The binder covers a patch of an N-acetyltransferase from Micrococcales that takes in a glycine-containing loop, an acidic loop, the face of a helix and parts of neighboring strands. It is an 81-residue minibinder, and it meets this surface mainly through its second helix.

Target sequence: MPRTSIQPIETERLRLEPLAVEHAPAMGAVLSDSRLYEFTGGTAPTRAQLESRYAAQAAGRSDDGSEWWLNWIVVDRSTGDPTGFVQATVRHDDGALVADIAWVISTRYQGHGIASEATRAMVDWLTGHKVARFTAHIHPDHQASSAVARKQGLHPTDTHVDGERRWES

Starting binder sequence: MKTLEELFKDPEFRKRVLKFMRAYRHLVAQSGKRVKGPLTMEEFNQFFTPEEFEELREKFGLSEEELLKLLKEAIEEAEKR

All structures and binding outcomes here are computed, and none has been measured. Each variant adds mutations to the running best, at first the starting binder, and is compared with it.

What happens when the binder takes Leu18Tyr and Phe48Met?

Prediction: The pair is predicted to be helpful, and both mutations enter the running best. In helix 2, Tyr18 rests against target Asp162 as leucine did, while loop position 48 only grazes target Thr43 before and after. Binder Gln46 gains a backbone-to-backbone hydrogen bond with that threonine, which may contribute, but this variant cannot separate the mutations.

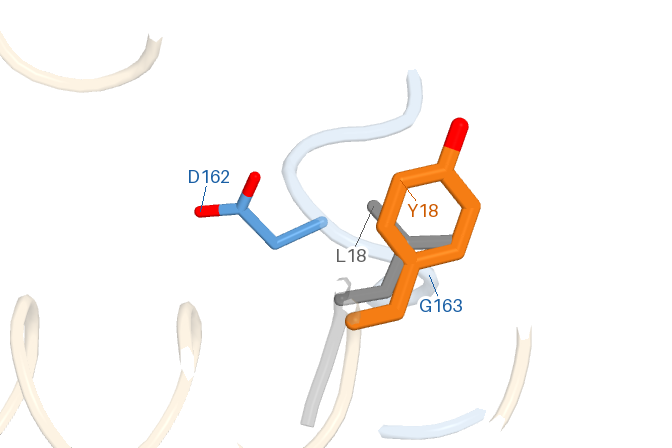
Leu18Tyr is shown with the old side chain in gray, the new one in orange, and target Asp162 and Gly163 in blue. Here and below, any dashes link polar atoms that lie close in one sampled model; the text follows the consensus of the predictions, so the two can differ.

How does Arg81Tyr, at the binder's C-terminus, fare?

Prediction: It is predicted to be harmful and is dropped. Arg81 forms a salt bridge with target Asp162, whereas tyrosine finds no lasting partner. Losing a positive charge beside the acidic loop is the likely cost.

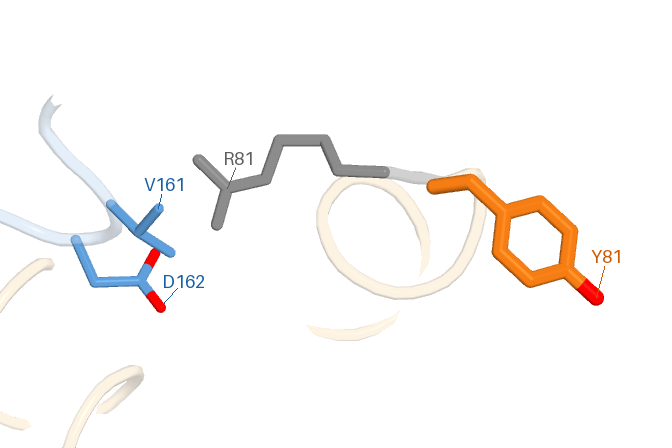
Arg81Tyr is shown with target Val161 and Asp162.

What about Tyr18Lys with Ala23Thr, both in helix 2?

Prediction: The combination is predicted to be harmless, but with no gain it is not kept. Lys18 only brushes target Asp162. Thr23 retains alanine's contacts with target Thr40 and Gly41 and adds a hydrogen bond to the Thr40 backbone. Other contacts come and go, perhaps canceling out.

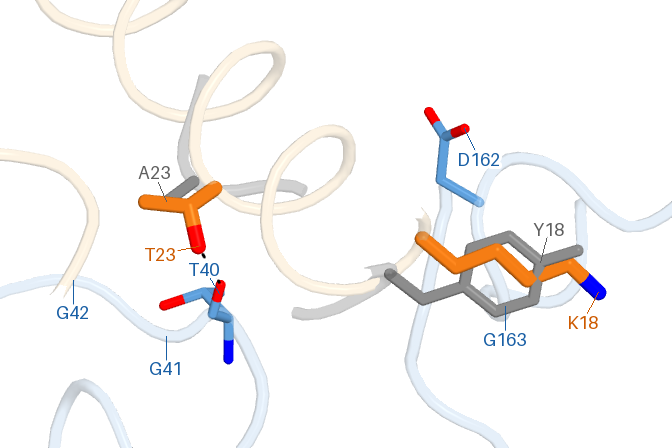
Ala23Thr and Tyr18Lys appear with target Thr40, Gly41, Gly42, Asp162 and Gly163.

What follows from Arg25Val in helix 2 and Glu42Lys in helix 3?

Prediction: Together they are predicted to be very harmful, and the running best stands. Arg25 had lain against target Val161 and paired with Asp162, while Glu42 hardly reached target Gln49. The variant cannot be placed reliably on the target. The missing salt bridge is a plausible cause, though Glu42Lys may share the blame.

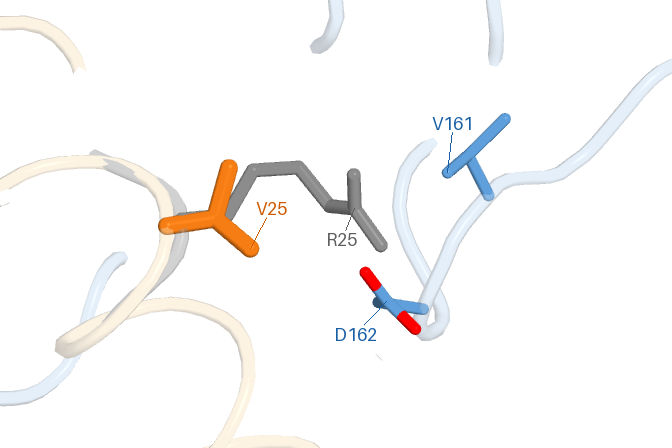
Arg25Val is shown with target Val161 and Asp162.

What does Arg81Thr do at the end of the chain?

Prediction: This mutation is predicted to be harmful, so Arg81 stays. The salt bridge to target Asp162 disappears, although binder Thr49 now meets target Thr43. With both a large and a small neutral replacement falling short, charge seems to matter here.

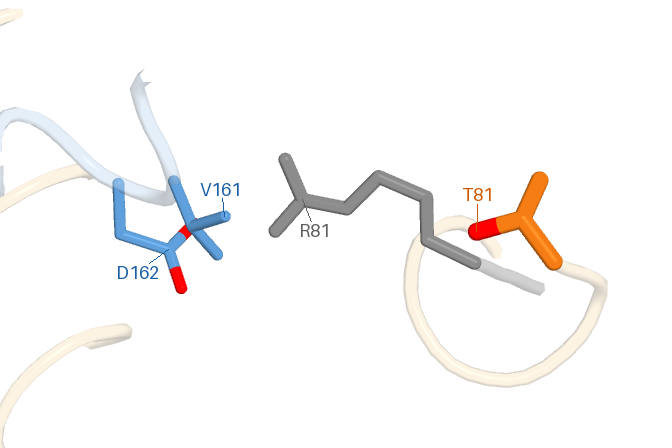
Arg81Thr appears with target Val161 and Asp162.

How does the binder respond to Phe8Met and His26Arg?

Prediction: These mutations are predicted to be helpful, and both are carried forward. Position 8, in helix 1, has no persistent target contact in either form. In helix 2, Arg26 still lies against target Thr40 and turns histidine's hydrogen bond with target Glu164 into a salt bridge. A long, reliably positive side chain suits that carboxylate, though an indirect effect of Met8 cannot be excluded.

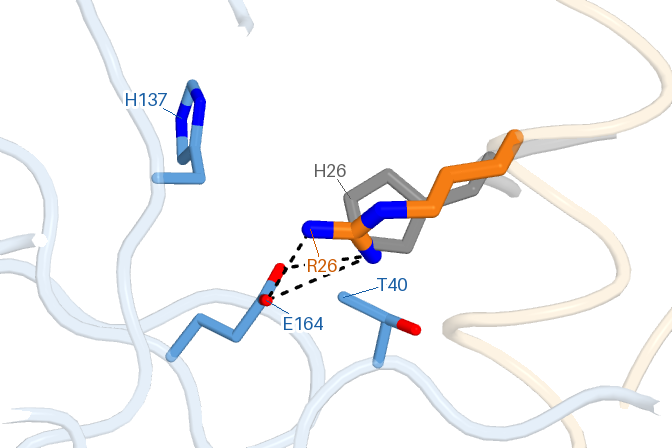
His26Arg is shown with target Thr40, His137 and Glu164.

What if helix 2 carries Met21Tyr and Leu27Lys?

Prediction: The variant is predicted to be strongly harmful and is set aside. Tyr21 keeps methionine's contact with target Asp162, but Lys27 gives up leucine's packing against target Arg53. Hydrogen bonds from binder Lys33 to target Ser52 and from binder Gln46 to target Arg53 also vanish. Lysine may be repelled by the arginine, or the bulkier tyrosine may disturb the fit.

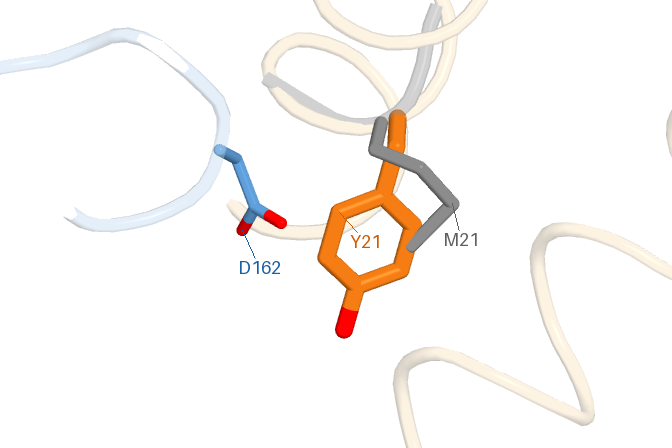
Met21Tyr appears beside target Asp162.

Where do Arg22Leu in helix 2 and Lys33Gln in the following loop lead?

Prediction: They are predicted to be very harmful, and neither is kept. Arg22 had hydrogen-bonded to the backbones of target Phe39 and Asp162, while leucine merely leans on target Thr40 and Glu164. Gln33 retains a bond to target Ser52 and adds contacts nearby, but binder Ala23 and Phe47 lose their backbone bonds to target Thr40 and Gly42. A looser hold on that loop may explain the decline.

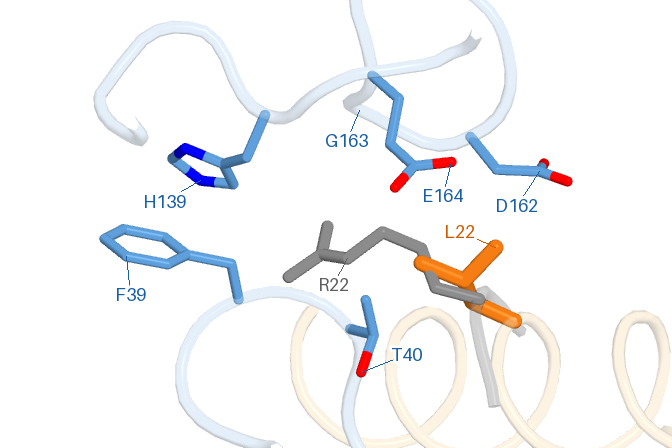
Arg22Leu is shown with target Phe39, Thr40, His139, Asp162, Gly163 and Glu164.

What comes of Tyr18Leu, which restores the starting residue?

Prediction: The reversal is predicted to be harmless, and the running best keeps Tyr18. Leucine still touches target Asp162, though it misses Gly163, which tyrosine reaches in this design. The ring seems dispensable, hinting that Phe48Met may have mattered in the earlier pair.

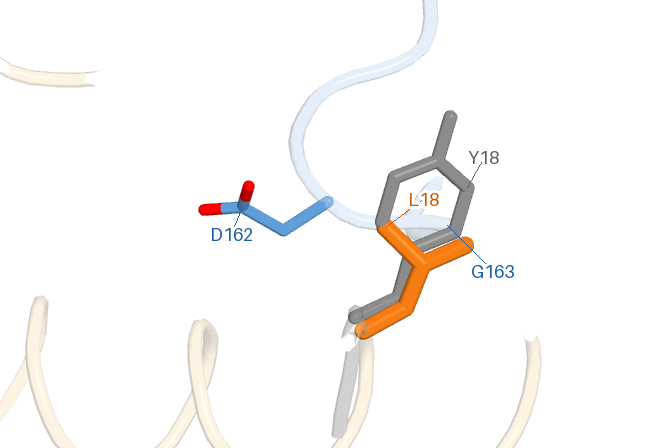
Tyr18Leu appears with target Asp162 and Gly163.

How do Arg25Glu and Phe47Leu fare together?

Prediction: This pair is predicted to be severely harmful and is discarded. The binder sits differently, losing both the salt bridge from position 25 to target Asp162 and the backbone bond from position 47, in helix 3, to target Gly42. Repulsion between glutamate and the acidic loop is a reasonable explanation, although the mutations are not separated.

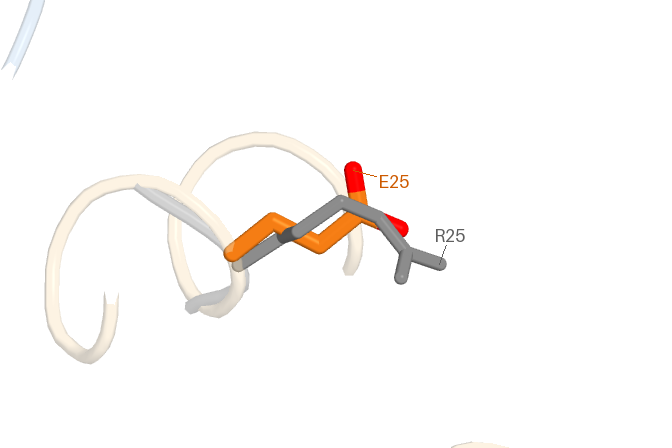
Arg25Glu is shown with the earlier binder laid onto the variant's pose and no target residues drawn.

What is the effect of Lys19Ile with Leu27Lys in helix 2?

Prediction: It is predicted to be very harmful, leaving the running best unchanged. Lys19 had rested on target Gly41 and Leu27 on target Arg53, but the variant has no dependable docking arrangement to inspect. Lys27 again accompanies a large decline, which makes it suspect without proving it responsible.

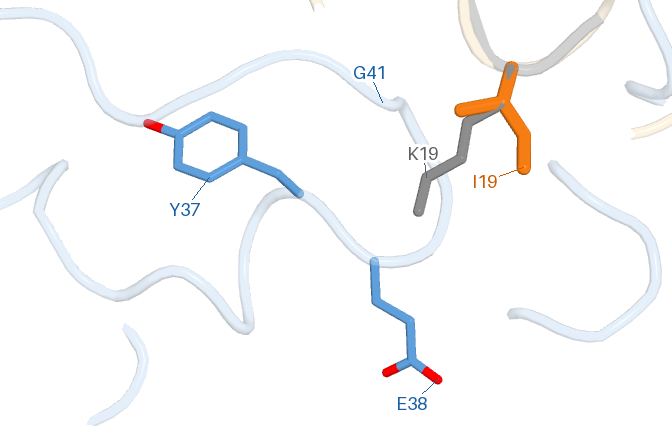
Lys19Ile, overlaid on the earlier design's pose, appears with target Tyr37, Glu38 and Gly41.

What does Arg25Gln do on its own?

Prediction: Glutamine is predicted to be harmful here, so arginine remains. Shorter and neutral, it only skims target Asp162, where arginine had packed and formed a salt bridge. Binder Gln46 also loses its bond to target Arg53. This isolates position 25 and suggests that polarity cannot substitute for charge and reach.

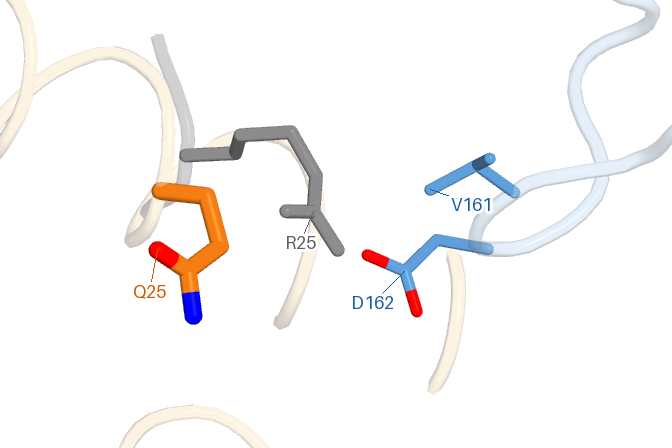
Arg25Gln is shown with target Val161 and Asp162.

What if helix 2 takes Ala23Asp and Arg26Pro?

Prediction: The two are predicted to be highly harmful and are not retained. Ala23 had sat against target Thr40 and Gly41, and Arg26 had paired with target Glu164. Now no trustworthy placement emerges. Proline removes the charge and probably distorts the helix, while aspartate may fit poorly so close to the target's backbone.

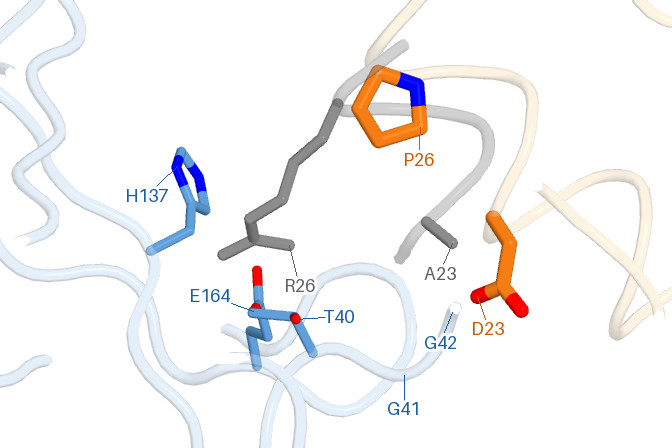
Arg26Pro and Ala23Asp appear with target Thr40, Gly41, Gly42, His137 and Glu164.

How about Arg22Ala and Val28Phe in the same helix?

Prediction: The exchange is predicted to be harmless, and the running best stays as it is. Ala22 still touches target Glu164 but loses arginine's bonds to the target backbone. Position 28 has no stable contact either way. New hydrogen bonds from binder Lys19 to target Glu38 and from binder Gln30 to target Gln57 may compensate. Losing arginine is therefore unlikely to be the whole explanation for the Arg22Leu variant.

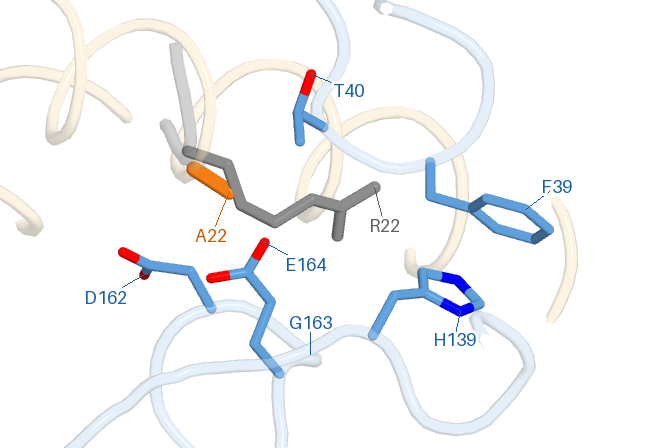
Arg22Ala is shown with target Phe39, Thr40, His139, Asp162, Gly163 and Glu164.

What happens with Leu27His alone?

Prediction: Histidine is predicted to be harmless, though it is not adopted. Position 27 loses its packing against target Arg53, and binder Gln30 engages that arginine instead. The leucine contact thus looks replaceable, so any harm from lysine here may come from its charge.

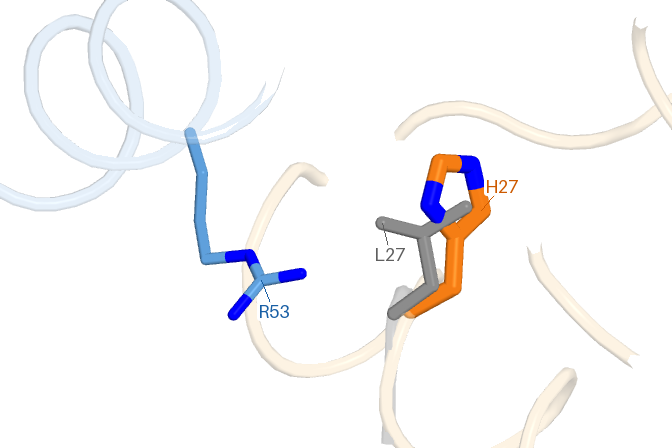
Leu27His appears with target Arg53.

What does Ser31Thr do near the end of helix 2?

Prediction: It is predicted to be helpful and joins the running best. Serine scarcely reached target Ala56 and Trp69, whereas threonine nestles against target Arg53 and Ala56. Its extra methyl group probably fills a small gap beside the target's helix.

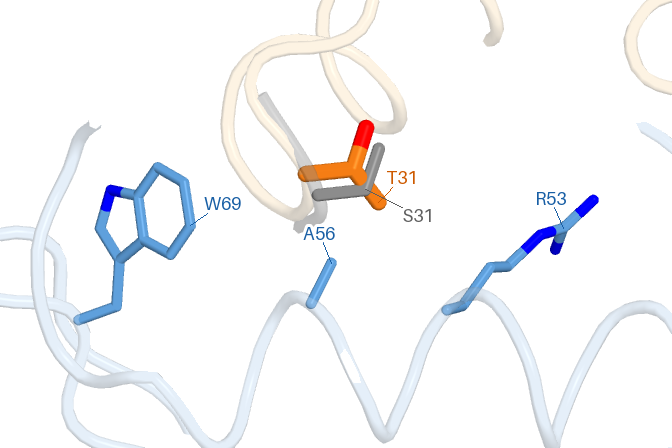
Ser31Thr is shown with target Arg53, Ala56 and Trp69.

How does the binder take Lys19Tyr with Arg26Asn?

Prediction: The pairing is predicted to be very harmful and is dropped. Tyr19 preserves lysine's contacts with target Glu38 and Gly41. The short, neutral Asn26 loses both the packing against target Thr40 and the salt bridge with target Glu164, making position 26 the likelier source of the decline.

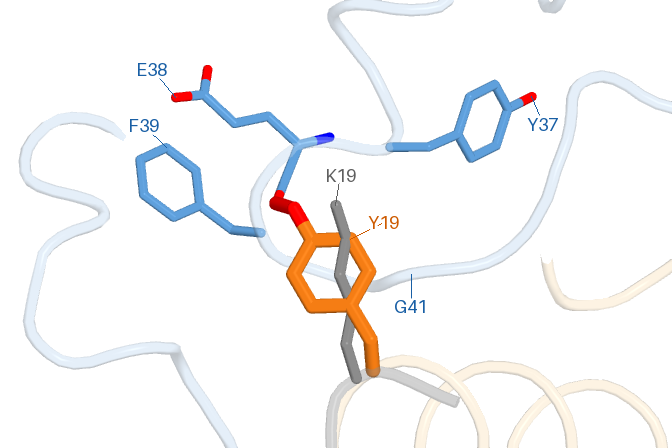
Lys19Tyr appears with target Tyr37, Glu38, Phe39 and Gly41.

What results from Thr31Ile?

Prediction: Isoleucine is predicted to be harmful, so threonine stays. Both lie against target Arg53 and Ala56. Binder Leu27 and Gln46 lose their contacts with that arginine, while binder Arg26 and Gln30 gain others. The contacts give no clear explanation, though extra bulk or the missing hydroxyl could matter.

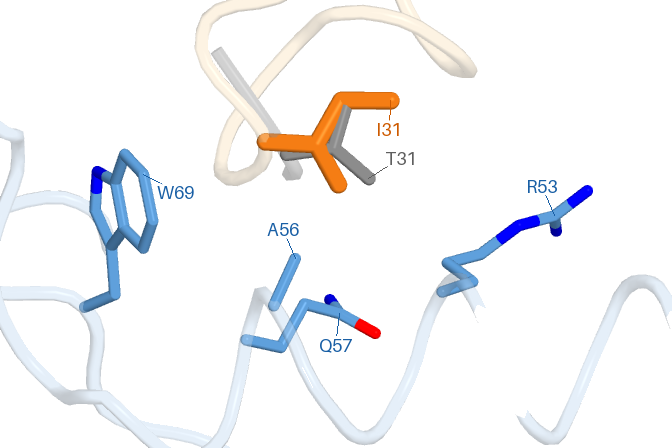
Thr31Ile is shown with target Arg53, Ala56, Gln57 and Trp69.

The best design overall carries Phe8Met, Leu18Tyr, His26Arg, Ser31Thr and Phe48Met. It is predicted to bind far better than the start, and its interface is modelled with confidence.

Final binder sequence: MKTLEELMKDPEFRKRVYKFMRAYRRLVAQTGKRVKGPLTMEEFNQFMTPEEFEELREKFGLSEEELLKLLKEAIEEAEKR

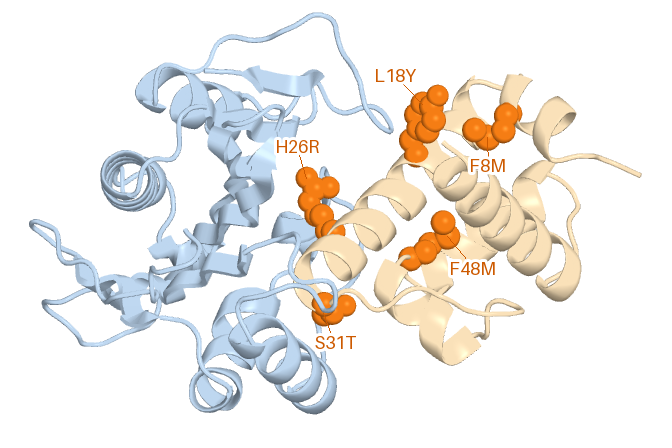
The whole final complex shows the target in pale blue and the binder in pale orange, with side chains that differ from the start as orange spheres.

Against this target, the predictions favor long, positive side chains facing the acidic loop. Binder Arg25 pairs with target Asp162 and binder Arg26 with target Glu164, and arginine is also preferred at binder position 81. Against target Arg53 and Ala56, they favor a modestly sized residue at binder position 31, where threonine outperforms serine and isoleucine. Along the glycine-containing loop, the favored design places binder Lys19 and a small Ala23 against target Gly41, while the backbones of binder Gln46 and Phe47 bond to target Thr43 and Gly42.

The predictions leave room for leucine at binder position 18, histidine at 27 and, in the combinations tried, alanine at 22 or threonine at 23. They disfavor neutral replacements at 25 and 81. On the less certain evidence of paired mutations, they also argue against acidic residues at 23 or 25, proline or asparagine at 26, leucine at 22, and lysine at 27 beside the target's Arg53.